# Following a minibinder across the surface of Endonuclease I

The binder covers a patch of Endonuclease I where helix residues meet loops and a little strand. Acidic side chains and polar amides make up much of this surface, alongside an arginine and some hydrophobic groups. All structures and binding effects described here are computed, and none has been measured.

Target sequence: MKVRYRSKFEENIVNEIKKKKIKYKYEEYEIDYTQPAIDRTYLPDLYFPKTNIFVELKGRLTIEDRKKHLWIQDQTDFDIRFCFMNANNKIRKGSKTKYSDWCEANNFIWCDKNIPLDWMKQ

Starting binder, a helical protein of 69 residues: QSLEARAAALAPFLPGDVLAFLERVLQRVRDTEERARASGGDREFVEEAVETKEKARGFIERLERRVRQ

Folding the sequences together gives this model.
């Protein structure tokens, strides 16, 4: 019985439709479609030719970053590692999961603040 | 072949930091499998163990491909 409209604008429009006694459906008729795949490229922040290691420098590790890097990891063999400004930051508000915890859980090699010399040259 | 055996075959070709990290990867697999066993097969713990092992397999496969190159 009670409908929650997304905005006052929607509510006003639907109320005018109701006044005119027009048959309508609101958020009840689903239409399926398939979004095509999108090819993307990724440019790591740093590449060290001596070790063949790529390093991503991160102040924030957003949900979009995490999705992207999981897709890249699944599709490539490149050695991509993270250097965090603060690896103890949480992946989102209210989470206990740190950036380092997320890396460990997903098998990403990481460091905090400074890139180890061994990553830059062997 | 087991992940442990595959990791052992890789070890001579890996830098020390990668080898140490791989050992942590394997330890997480062992830990999650033990928790699932100790829980009597609780769905949440079994799913975590399966997912952890699958991620570890992917990591090892990527290492194997890198060593071949």
């Amino acid at each position: 019985m009670k409908v929650r409209y997304r905005s006052k604008f929607e509510e006003n429009i639907v109320n005018e439709i109701k006044k005119k006694k027009i048959k309508y459906k609101y958020e009840e008729y689903e239409i399926d479609y398939t979004q095509p795949a999108i090819d993307r490229t990724y440019l790591p922040d740093l590449y060290f030719p001596k070790t063949n290691i790529f390093v991503e420098l991160k102040g924030r590790l957003t949900i979009e970053d995490r999705k992207k890097h999981l897709w890249i990891q699944d599709q490539t063999d490149f050695d991509i590692r993270f250097c965090f400004m603060n690896a103890n930051n949480k992946i989102r508000k209210g989470s206990k999961t740190k950036y380092s915890d997320w890396c460990e859980a997903n098998n990403f090699i990481w460091c905090d603040k400074n890139i180890p010399l061994d990553w830059m040259k062997q | 072949q087991s992940l442990e055996a595959r990791a052992a075959a890789l070890a001579p070709f890996l830098p020390g930091d990668v080898l140490a990290f791989l050992e942590r990867v394997l330890q997480r697999v062992r830990d999650t499998e033990e928790r699932a066993r100790a829980s009597g097969g609780d769905r949440e713990f079994v799913e975590e163990a399966v997912e952890t092992k699958e991620k570890a397999r992917g990591f090892i496969e990527r290492l194997e491909r890198r060593v071949r190159q």

From the binder's second helix, Asp17 reaches the target's Arg81 and Trp119, while Phe21, Arg24, Val25 and Arg28 face the target stretch from Glu104 to Ile109. From the third helix, Lys55 and Phe59 meet the target's Asn106 and Asn107 region, and Arg62, Arg65 and Arg66 meet its Gln73, Asp77 and Asp79.

Mutations are always in the binder. Each variant is built on and compared with the reference, the best design so far, which is initially the starting binder.

## 1. Phe21→Met

Predicted binding by the Phe21→Met variant resembles that of the reference. The phenylalanine ring rests against the target's Asn107, Phe108 and Ile109. Methionine, slimmer but still hydrophobic, keeps Asn107 and Ile109 and lets go of Phe108. Elsewhere, the binder's Arg62 gains a hydrogen bond to the backbone of target Gln73, which may offset the loss. The reference is unchanged.

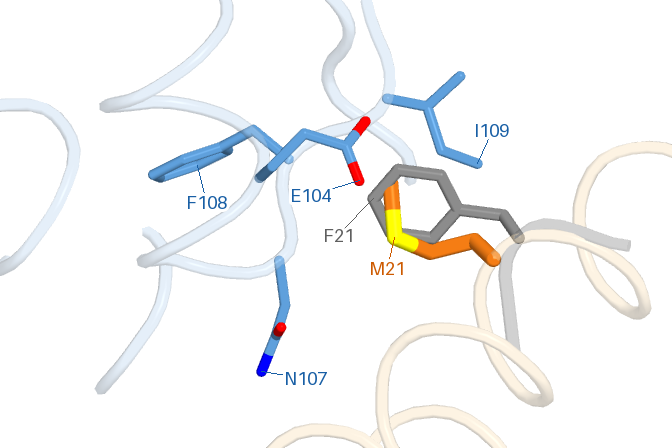
Phe21→Met is shown with the old side chain in gray, the new one in orange, and target residues Glu104, Asn107, Phe108 and Ile109 in blue. Dashes in these pictures mark polar contacts in a single prediction; the description keeps to bonds found in a majority of the models.

## 2. Arg62→His

Against the reference, Arg62→His likely loses on binding by a wide margin. Arginine lies against the target's Gln73, whereas the histidine variant cannot be placed reliably on the target. Histidine is shorter and usually uncharged, so it may lack both the reach and the attraction that arginine offers near the target's aspartates. The mutation is dropped.

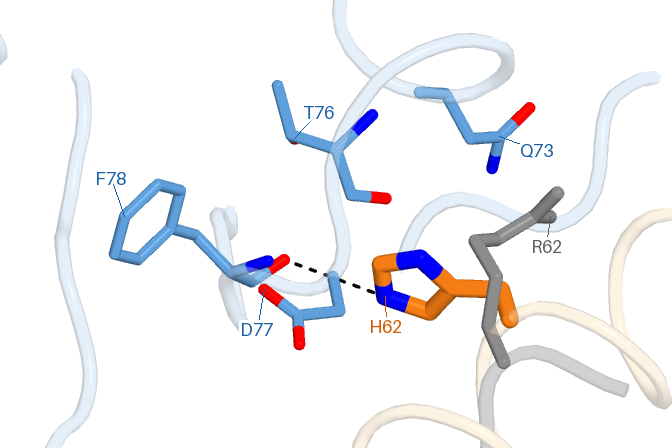
Arg62→His is shown near target residues Gln73, Thr76, Asp77 and Phe78.

## 3. Ala56→Val

With Ala56→Val, predicted binding goes down sharply. The alanine, in the third helix, only grazes the target's Asn107, and the valine variant yields no trustworthy model of the complex. A residue with little contact can still matter by being small, and a branched side chain may crowd this spot. Alanine stays.

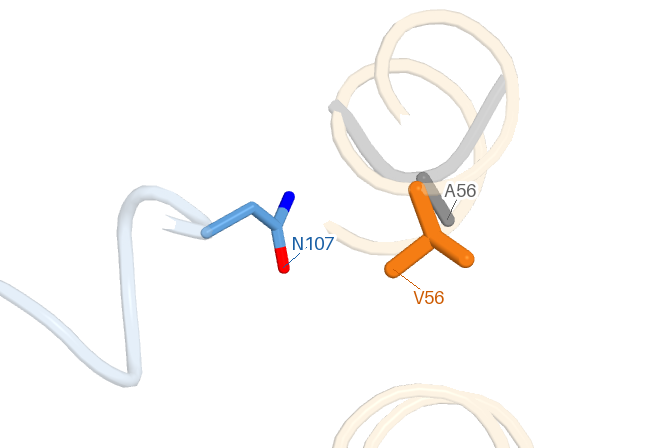
Ala56→Val is shown beside target Asn107.

## 4. Phe59→Tyr

Phe59→Tyr leaves the design a much stronger binder in the prediction. Both rings sit against the target's Asn107, and no hydrogen bond appears for the added hydroxyl. The binder's Asp17 even loses its hydrogen bond to target Trp119, and its Lys55 no longer nestles against target Asn106. The contacts do not explain the gain, although a ring with a polar edge may suit these polar surroundings. This variant becomes the reference.

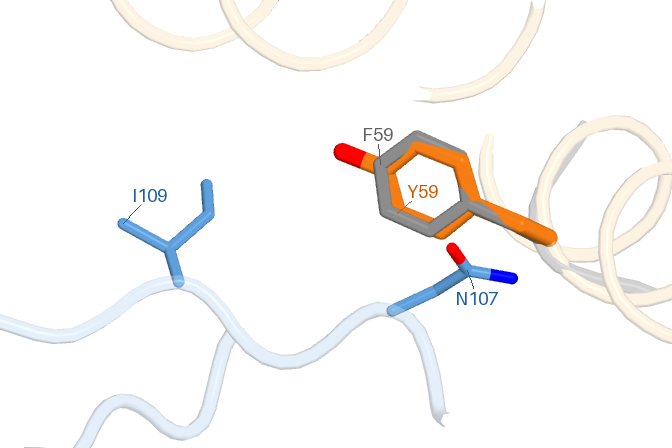
Phe59→Tyr is shown with target residues Asn107 and Ile109.

## 5. Val18→Thr and Arg62→His

Swapping in Val18→Thr and Arg62→His is expected to leave a far weaker binder. Val18 lightly brushes the target's Asp79, Arg81 and Ile109, and Arg62 leans on its Gln73. With both replaced, the binder's position becomes uncertain. The histidine was already very costly alone, so this says little about threonine at position 18. Neither is kept.

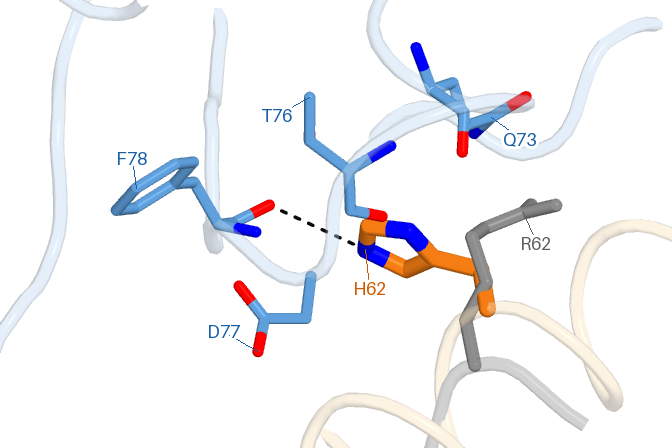
The Arg62→His mutation of this pair is shown with target residues Gln73, Thr76, Asp77 and Phe78.

## 6. Arg28→Met and Arg66→Lys

Incorporating Arg28→Met and Arg66→Lys is predicted to reduce affinity greatly. Arg28 forms a salt bridge with the target's Glu104 and hydrogen bonds to that residue's backbone and to Asn107. Arg66 pairs with target Asp79 and bonds to the backbone of Asp77. No dependable complex emerges for the variant.

Methionine has neither charge nor a side-chain hydrogen bond donor, while lysine keeps the charge but lacks arginine's broad bonding group. Either could be responsible, and both arginines stay.

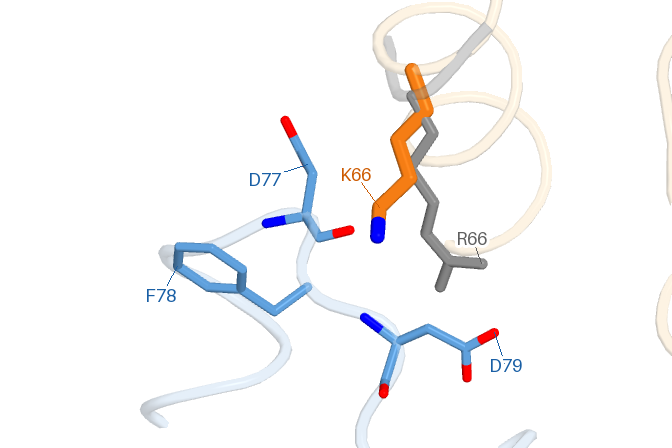
Arg66→Lys is shown near target residues Asp77, Phe78 and Asp79, with the variant laid onto the earlier design's pose.

## 7. Arg62→His

Modelled binding by the Arg62→His variant, now made alone on the Tyr59 design, trails far behind that of the reference. Once again, replacing the arginine that lies along target Gln73 leaves no convincing placement. Tyr59 does not rescue the mutation, and the loss needs no help from Thr18. Arg62 is retained.

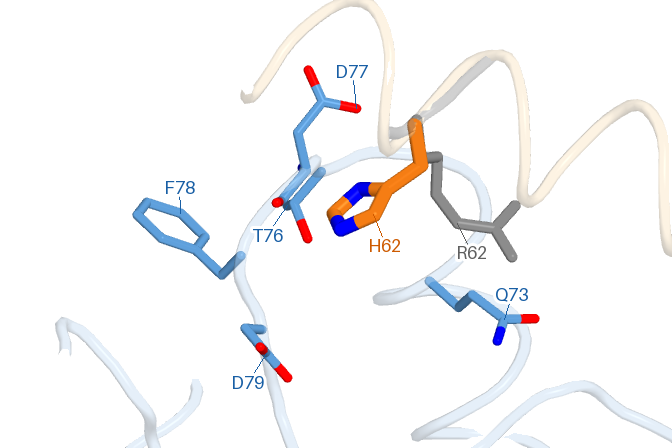
Arg62→His is shown near target residues Gln73, Thr76, Asp77, Phe78 and Asp79, with the variant laid onto the earlier design's pose.

## 8. Phe21→Met

Against the reference, which now carries Tyr59, Phe21→Met likely loses on binding. The contacts change as in the first variant: methionine holds the target's Asn107 and Ile109 but not Phe108, and binder Arg62 bonds to the backbone of target Gln73. They do not reveal why the earlier tie is now a loss, so a mutation's value seems to depend on its background. The reference stands.

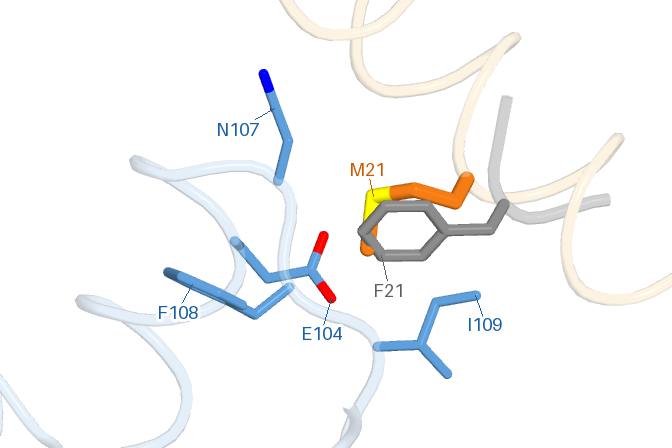
Phe21→Met is shown with target residues Glu104, Asn107, Phe108 and Ile109.

## 9. Phe21→Met and Val25→Ser

With Phe21→Met and Val25→Ser together, predicted binding goes up substantially. Methionine again gives up the target's Phe108. One helical turn away, valine only presses against target Asn107, whereas serine forms a hydrogen bond with it. The binder's Arg28 stops lying snugly against target Glu104 but keeps its salt bridge.

The preceding variant differs only in having Val25, so serine makes the difference when Met21 is present. A small hydroxyl plausibly serves the asparagine better than a hydrophobic branch does. Both mutations enter the new reference.

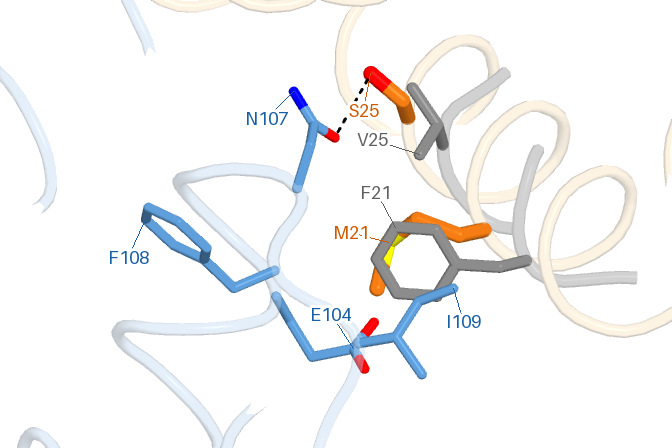
Phe21→Met and Val25→Ser are shown with target residues Glu104, Asn107, Phe108 and Ile109.

## 10. Arg24→Gln and Ala56→Met

Arg24→Gln with Ala56→Met leaves the design a much weaker binder, as computed. Arg24 forms a salt bridge with the target's Glu104, which the neutral glutamine scarcely reaches, and binder Arg28 loses its salt bridge to that glutamate too. Met56, like alanine, only skims target Asn107. Lost charge pairing and added bulk are both plausible causes, and this variant cannot separate them. Both mutations are dropped.

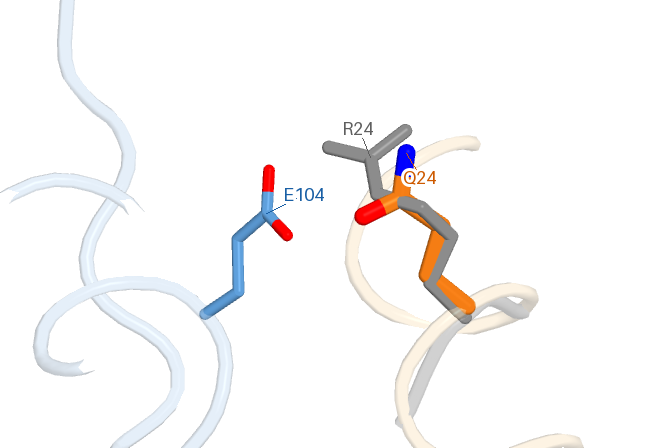
The Arg24→Gln mutation of this pair is shown beside target Glu104.

## 11. Lys55→Arg and Tyr59→Phe

Swapping in Lys55→Arg and Tyr59→Phe is predicted to leave a weaker binder. Lysine hydrogen bonds to the target's Asn106, while arginine bonds to the backbone of Ala105 instead. A backbone hydrogen bond with target Asn107 survives, and Phe59 meets that residue as tyrosine does. Undoing the earlier tyrosine gain could account for the decline, so the effect of Arg55 remains unclear. The reference holds.

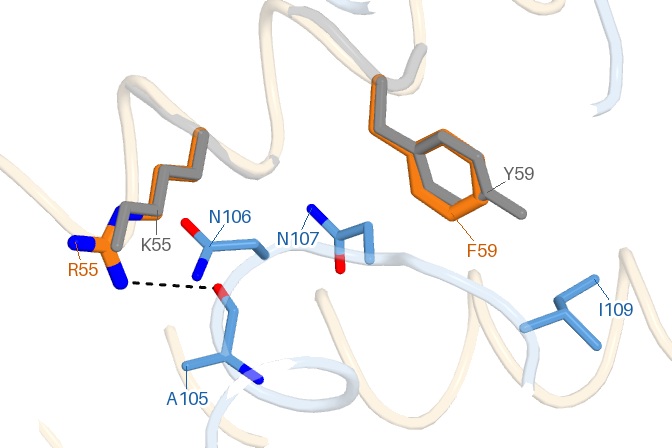
Lys55→Arg and Tyr59→Phe are shown with target residues Ala105, Asn106, Asn107 and Ile109.

## 12. Ala9→Glu and Met21→Phe

Incorporating Ala9→Glu and Met21→Phe is expected to reduce affinity. Position 9, in the first helix, has no lasting contact with the target in either form. The restored ring adds the target's Glu104 and Phe108 to Asn107 and Ile109, and binder Arg28 settles back against Glu104. More contact thus brings no benefit here. The ring may fit less well alongside Ser25, but an indirect effect of Glu9 cannot be excluded. Neither is adopted.

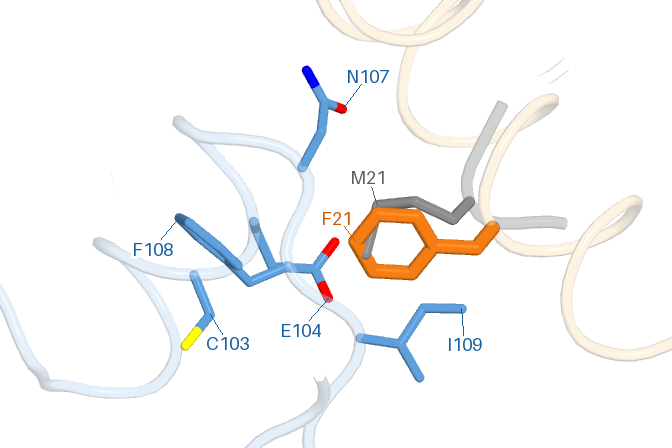
The Met21→Phe mutation of this pair is shown with target residues Cys103, Glu104, Asn107, Phe108 and Ile109.

## 13. Tyr59→Trp

Predicted binding by the Tyr59→Trp variant falls well short of that of the reference. Tryptophan still rests on the target's Asn107, and binder Arg62 gains a hydrogen bond to the backbone of target Gln73, so the contacts offer no clear cause. Since tyrosine outdoes both phenylalanine and tryptophan, the site may prefer a single ring with a polar tip. Tyr59 stays.

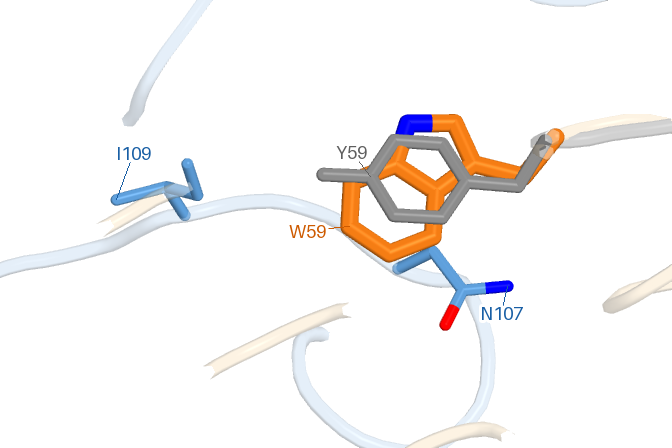
Tyr59→Trp is shown with target residues Asn107 and Ile109.

## 14. Met21→Gln

Against the reference, Met21→Gln likely loses on binding. Glutamine touches the same target residues, Asn107 and Ile109, and binder Arg28 regains close contact with target Glu104. The two side chains are similar in length, but glutamine ends in a polar amide, probably a poorer neighbor for the isoleucine. Methionine is kept.

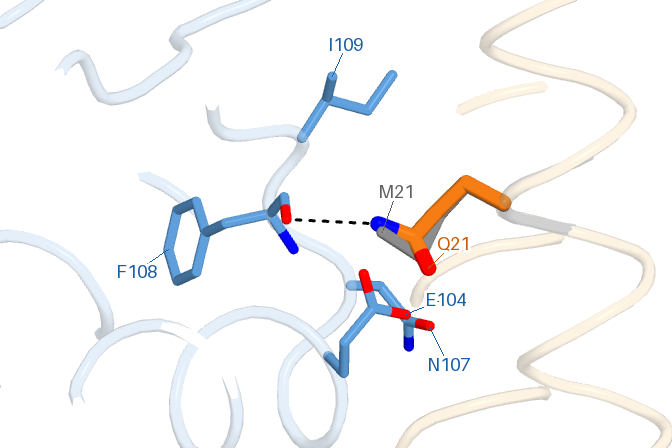
Met21→Gln is shown with target residues Glu104, Asn107, Phe108 and Ile109.

## 15. Ala56→Glu

With Ala56→Glu, modelled binding drops steeply. Glutamate makes a hydrogen bond to the target's Asn107, which alanine hardly meets. However, the binder's Ser25 and Lys55 lose their hydrogen bonds with that asparagine, and its Arg28 loses the salt bridge to target Glu104. The new bond appears to come at the expense of an established network. As with valine, a larger side chain may simply intrude here, and alanine remains.

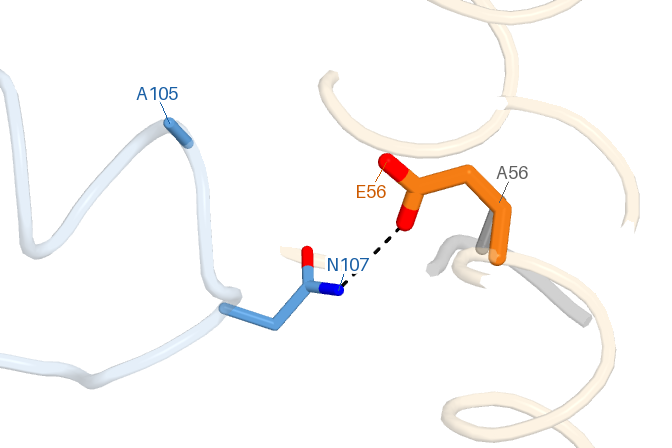
Ala56→Glu is shown with target residues Ala105 and Asn107.

## 16. Met21→Leu

Met21→Leu leaves the design a weaker binder in the model. Leucine keeps the target's Asn107 and Ile109 and adds Phe108. The binder's Val18 also closes against target Ile109, and its Arg28 against Glu104. These extra contacts do not explain a loss. Taken with glutamine, the result suggests that this background prefers a side chain that is both hydrophobic and unbranched. The reference is unchanged.

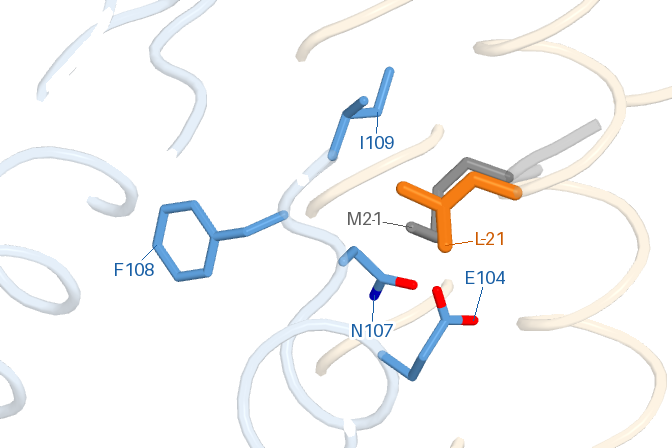
Met21→Leu is shown with target residues Glu104, Asn107, Phe108 and Ile109.

## 17. Arg65→Lys

Swapping in Arg65→Lys is predicted to leave an about equally good binder. Arginine lies against the target's Asp77 and forms a salt bridge with it, while lysine keeps the contact without the bridge. That pairing seems to add little, or lysine's charge may provide enough attraction without it. With no clear gain, Arg65 stays.

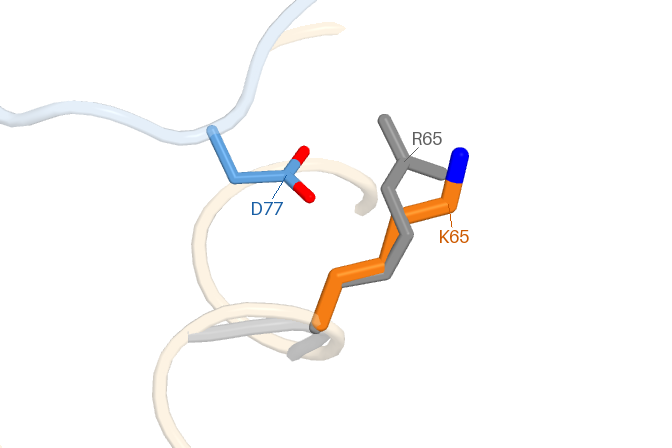
Arg65→Lys is shown beside target Asp77.

## What this target wants from a binder

The best design overall is variant 9, carrying Phe21→Met, Val25→Ser and Phe59→Tyr. It is predicted to bind far better than the starting binder, with a confidently modelled interface.

Final sequence: QSLEARAAALAPFLPGDVLAMLERSLQRVRDTEERARASGGDREFVEEAVETKEKARGYIERLERRVRQ

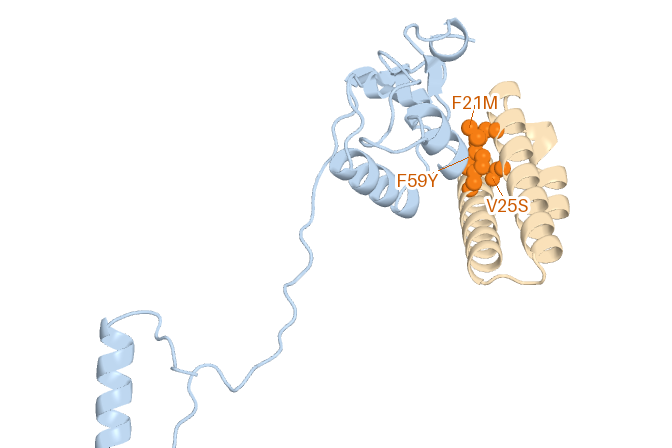
The whole final complex is shown with the target in pale blue, the binder in pale orange, and side chains that differ from the start as orange spheres.

The predictions favor a binder organized around the target's Asn107. Binder Ser25, Arg28 and Lys55 hydrogen bond with it, while Met21 and Tyr59 lie against it. The preferred choices are a small hydroxyl at position 25, tyrosine at 59, and alanine at 56. With Ser25 present, flexible, hydrophobic methionine does best at position 21, where it also covers target Ile109.

Around this center, the predictions favor complementary charges. Binder Arg24 and Arg28 pair with target Glu104, Arg66 with Asp79, and Asp17 with Arg81. Those arginines and Lys55 are changed only in double mutants, and Asp17 never, so their individual worth is uncertain. The evidence is more direct for keeping Arg62 beside target Gln73, while position 65 accepts arginine or lysine.

The predictions argue against histidine at 62, tryptophan at 59, glutamine or leucine at 21, and larger side chains at 56. Above all, they discourage adding a contact at the cost of the polar network around the target's Glu104 and Asn107.